The target is a phage protein of the NinX family from Paraburkholderia bannensis.

Target sequence: MKVSELVGGDLDYWVARARRIAVTLENGVAHIERVRMGVLDGDPIHAFVGRGPYRPSTDWMDGGPLLEEFDVDVTRVYRGEGWGGFFNSIPYECGDPDATGPTPLIAVCRAVVMSVFGEEVPA

Starting nanobody binder, numbered sequentially along the chain: QVQLVESGGGLVQAGGSLRLSCAASGSISDFYIVGWYRQAPGKQRELVAAIRRGGTPNYADSVKGRFTLSRDNAKNTVYLQMNSLKPEDTAVYYCNVVKGPNYWGQGTQVTVSS

All structures and outcomes here are computed predictions, so experiments might show something different.

Q: In the binder's CDR3, V98 rests against target F87 and K99 grazes S115. Does V98R+K99S tighten or loosen the modelled complex?

A: It tightens it, and this candidate becomes the baseline. In a shifted pose, binder R98 keeps the F87 contact and hydrogen-bonds to target N88 and the F70 backbone, while S99 still grazes S115. Binder L47 gains contact with target I90. Arginine's reach may help, though neither mutation is isolated.

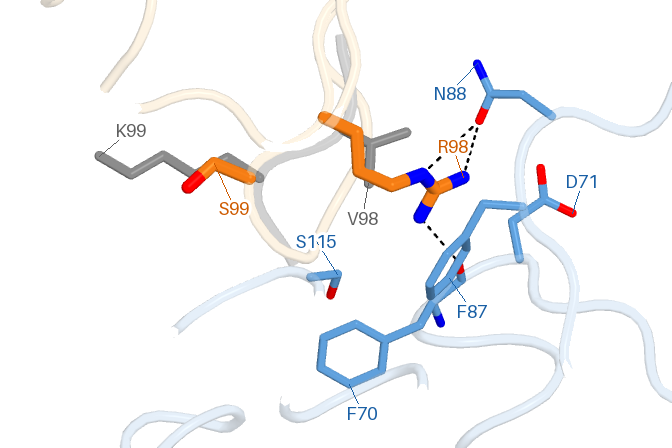
V98R+K99S near target F70, F87 and N88, with old side chains gray, new ones orange and target residues blue. Dashes in these pictures mark polar contacts in a single prediction; the text counts only contacts that most of the models share.

Q: Binder Y32, in CDR1, lies against target F87, D98, M114 and S115 and hydrogen-bonds to D98; binder S99 skims S115. If I introduce Y32H+S99G, does predicted binding go down?

A: Yes, steeply, and no reliable pose emerges. Histidine may fall short of tyrosine's contacts, or glycine may make CDR3 too flexible.

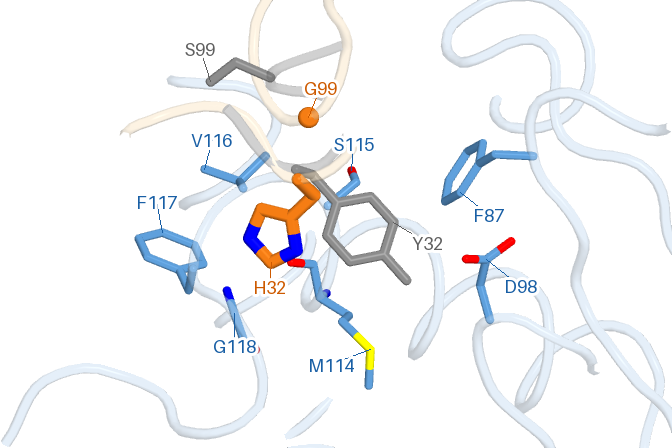
Y32H+S99G laid onto the baseline pose, near target F87, D98, M114 and S115.

Q: Binder R52, in CDR2, forms a salt bridge with target D98 and a hydrogen bond to the F87 backbone. Does R52Y reduce predicted affinity?

A: Yes, greatly, and the binder's placement becomes uncertain. Tyrosine has no positive charge, so losing the salt bridge probably contributes.

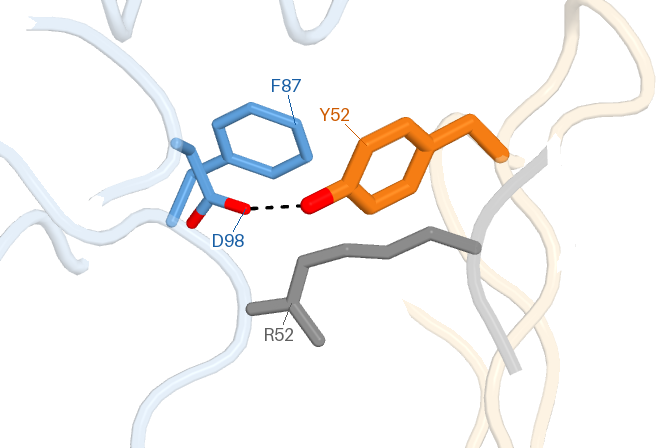
R52Y beside target F87 and D98.

Q: Binder N58 and Y59, in CDR2, only brush target I90. How does N58Y+Y59R look for modelled binding?

A: Very poor, with no dependable pose. Such faint original contacts do not explain so large a loss.

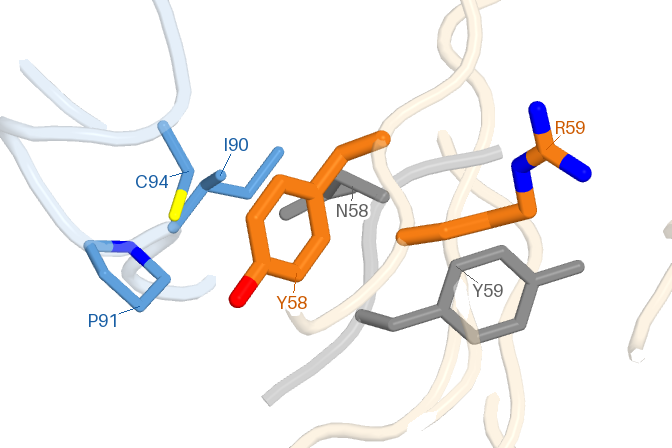
N58Y+Y59R near target I90, P91 and C94.

Q: What does N58Y alone, at that same faint contact with target I90, do to predicted recognition?

A: Recognition suffers. Binder Y58 settles against target P91 and C94, but the pose shifts. Despite some gains elsewhere, binder Y32 loses its hydrogen bond to target D98 and its contact with S115. The new ring seems to draw the binder away from a better arrangement.

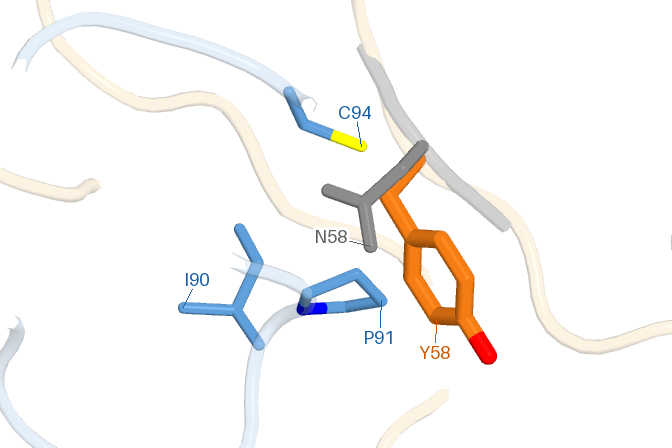
N58Y near target I90, P91 and C94, with the old binder laid onto the new pose.

Q: Binder R52 holds target D98 and the F87 backbone, while binder R98 engages F70, F87 and N88. Does R52G+R98K tighten or loosen the computed complex?

A: It loosens it drastically, leaving no credible pose. Glycine removes a salt bridge and lysine offers fewer hydrogen-bond donors than arginine; either could matter.

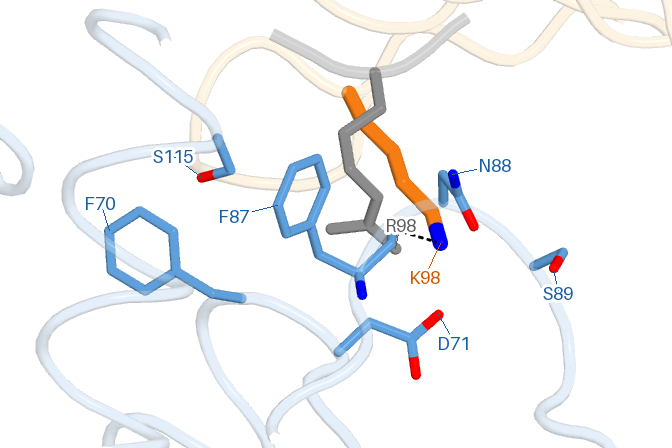
R98K near target F70, F87 and N88.

Q: Binder I33, in CDR1, leans on target N88, and binder N102, in CDR3, grazes D71 and N88. If I introduce I33L+N102S, does modelled binding go down?

A: Yes, sharply, and the model cannot place the binder with confidence. These modest contacts offer no clear explanation.

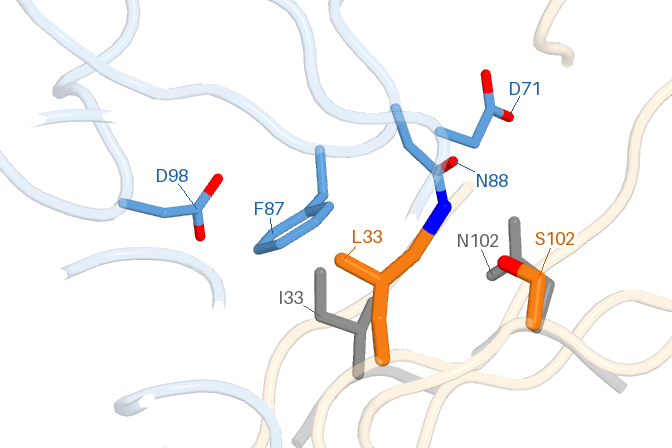
I33L+N102S near target D71 and N88.

Q: With binder I33 against target N88, and binder R52 bonded to target D98 and the F87 backbone, does I33L+R52K reduce predicted affinity?

A: Yes, it does. Binder L33 still meets N88 and K52 keeps the salt bridge, but the F87 backbone bond disappears, as does the bond from binder R98 to N88. Charge alone may not replace arginine's branched tip, although I33L could share the blame.

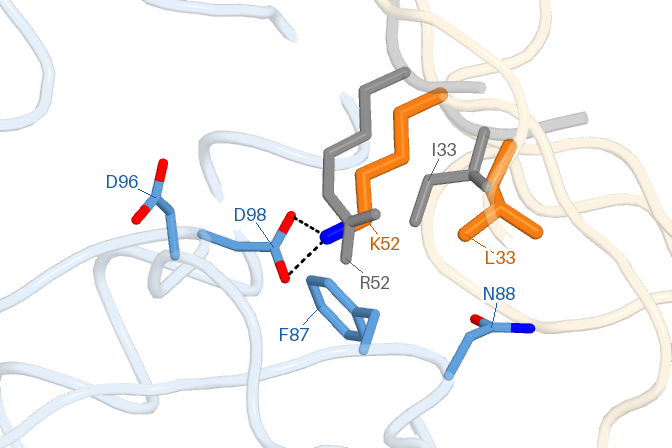
I33L+R52K near target F87, N88 and D98.

Q: Binder R98 lies against target F87 and hydrogen-bonds to N88 and the F70 backbone. How does R98K alone look for predicted binding?

A: Very poor, and no trustworthy pose remains. The charge is retained, so arginine's flat, hydrogen-bonding guanidinium group probably matters. That is only a partial explanation, since the starting design docks with valine here.

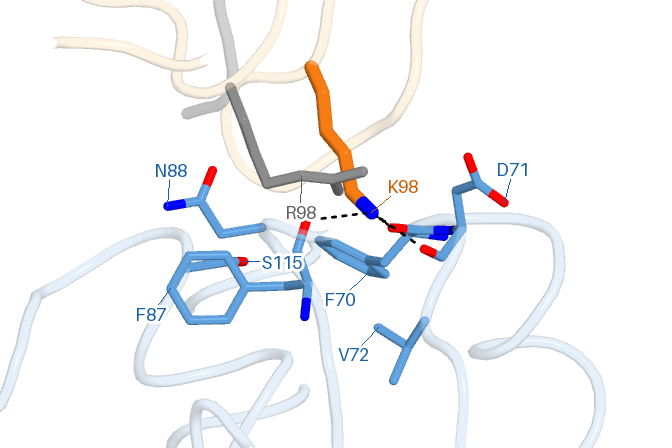
R98K among target F70, F87 and N88.

Q: In CDR3, binder N96 hydrogen-bonds to target N88, while binder N102 skims D71 and N88. How does N96H+N102K affect computed recognition?

A: Recognition suffers badly, and the pose is unresolved. Histidine may fit poorly beside N88, but its effect cannot be separated from the lysine's.

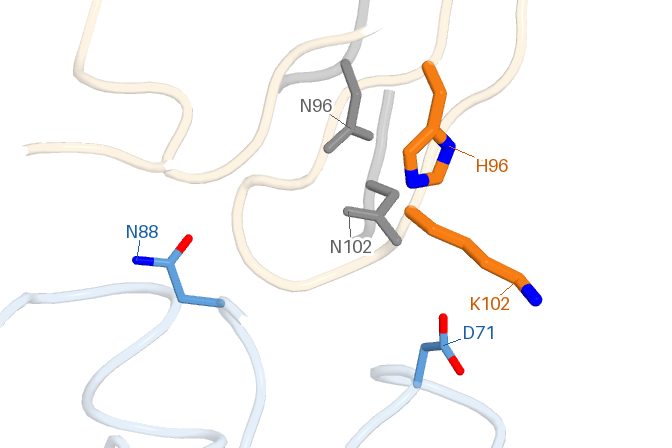
N96H+N102K near target D71 and N88.

Q: Binder N96 and R98 both hydrogen-bond to target N88, and R98 also meets F87 and the F70 backbone. Does N96Y+R98L tighten or loosen the modelled complex?

A: It loosens it. The pose moves, with binder Y96 and framework Y37 bonding to target S89 instead of N88. Binder L98 keeps the F87 contact but cannot make arginine's hydrogen bonds. The S89 contacts apparently do not repay these losses.

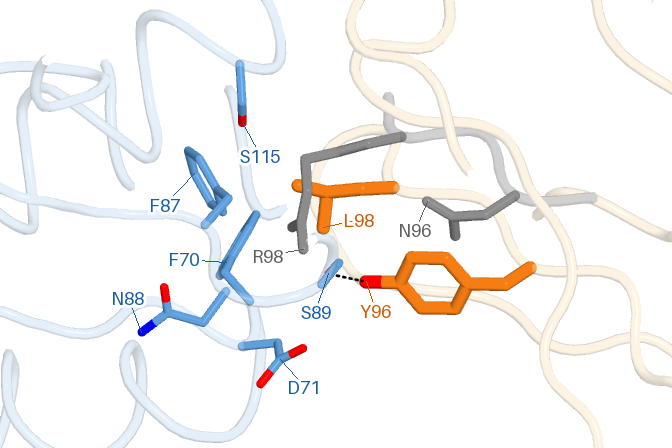
N96Y+R98L near target F70, F87, N88 and S89.

Q: Binder Y32 bonds to target D98 and touches F87, M114 and S115; binder R98 engages F70, F87 and N88. If I introduce Y32F+R98W, does predicted binding go down?

A: Yes, it plunges, with no convincing pose. Phenylalanine lacks the hydroxyl for bonding to target D98, and tryptophan is bulky and uncharged. Either change could be responsible.

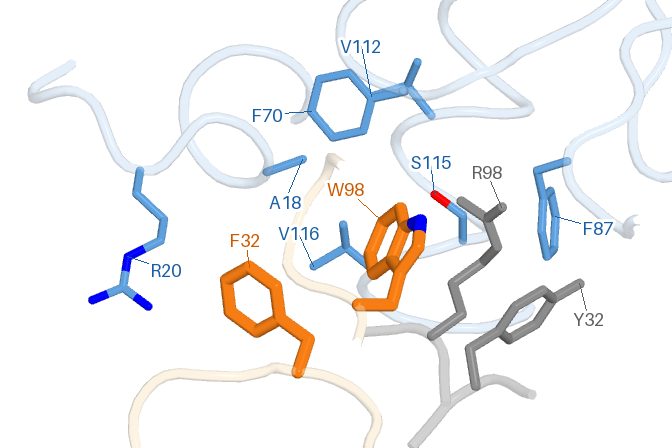
Y32F+R98W near target F70, F87 and S115.

Q: Binder R53, in CDR2, brushes target M114, F117 and G118, and binder N102 brushes D71 and N88. Does R53K+N102S reduce predicted affinity?

A: No, it raises it, and both mutations enter the baseline. Neither new residue touches the target consistently, so the contacts leave the gain unexplained. N102S also appears in the unfavorable I33L+N102S, so its partner mutation evidently matters.

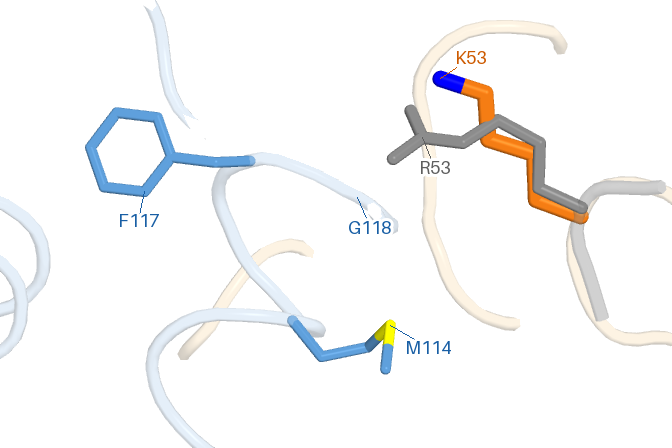
R53K near target M114, F117 and G118.

Q: Binder R52 still bonds to target D98 and the F87 backbone, and binder S99 grazes S115 and V116. How does R52K+S99G look for modelled binding?

A: Very poor, without a reliable pose. R52K retains a pose alongside I33L, whereas both S99G candidates lose theirs. That casts suspicion on glycine's flexibility without proving it responsible.

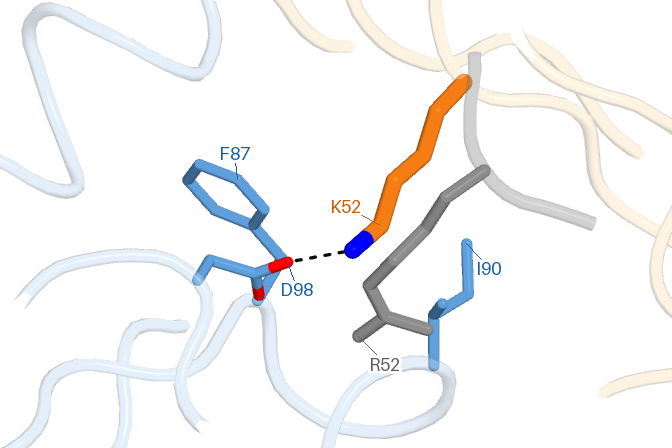
R52K near target F87, I90 and D98.

Q: In this baseline, binder R98 contacts target F87 and the F70 backbone, and binder S99 skims S115 and V116. What does R98K+S99N do to predicted recognition?

A: Recognition suffers severely, and no pose is dependable. R98K alone does the same to the previous baseline, so this says little about S99N.

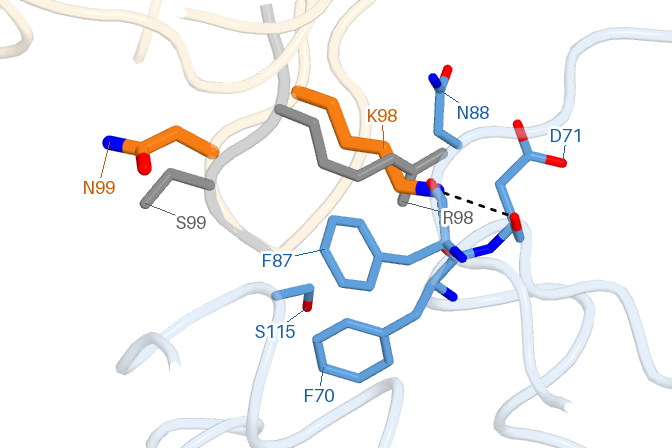
R98K+S99N near target F70, F87 and S115.

Q: Binder P101, in CDR3, rests on target F70. Does P101Y tighten or loosen the computed complex?

A: It tightens it, and the mutation is kept. Binder Y101 lies against both F70 and E69 and hydrogen-bonds to E69, while the backbone of binder G100 gains a bond to target S115. Tyrosine probably suits this helix because it offers both a broad ring and a hydrogen-bond donor.

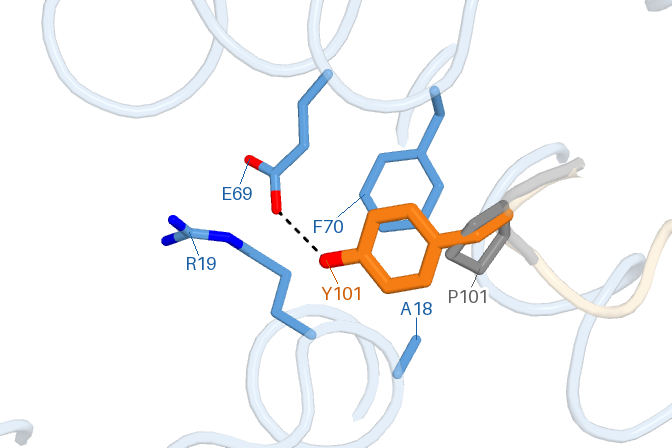
P101Y beside target E69 and F70.

The best design carries R53K+V98R+K99S+P101Y+N102S. It has a confidently modelled interface and is predicted to bind far better than the start.

Final sequence: QVQLVESGGGLVQAGGSLRLSCAASGSISDFYIVGWYRQAPGKQRELVAAIRKGGTPNYADSVKGRFTLSRDNAKNTVYLQMNSLKPEDTAVYYCNVRSGYSYWGQGTQVTVSS

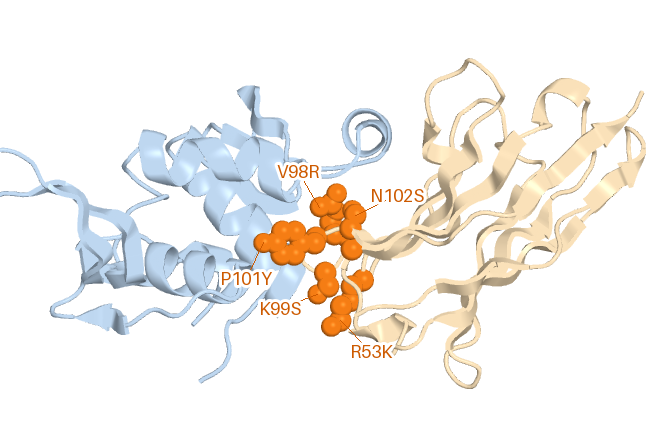
The whole final complex, with the target pale blue, the binder pale orange and side chains that differ from the start as orange spheres.

The predictions favor arginine at two binder positions. R52 pairs with target D98 and bonds to the F87 backbone, while binder R98 lies against F87 and bonds to the F70 backbone. They also favor tyrosines that combine packing with hydrogen bonding: binder Y32 at target D98, M114 and S115, and binder Y101 at E69 and F70. In support, binder I33 and Y37 meet target N88, L47 supplies a hydrophobic contact with I90, and the G100 backbone bonds to S115.

The predictions disfavor lysine at binder position 98 and tyrosine at 52 or 58. Candidates that replace binder Y32, I33 or N96, or carry R52K or S99G, also fare worse, though always with a second mutation present. Overall, the model favors side chains that pair the target's acidic groups and exposed backbone with hydrogen-bond donors while covering its phenylalanines.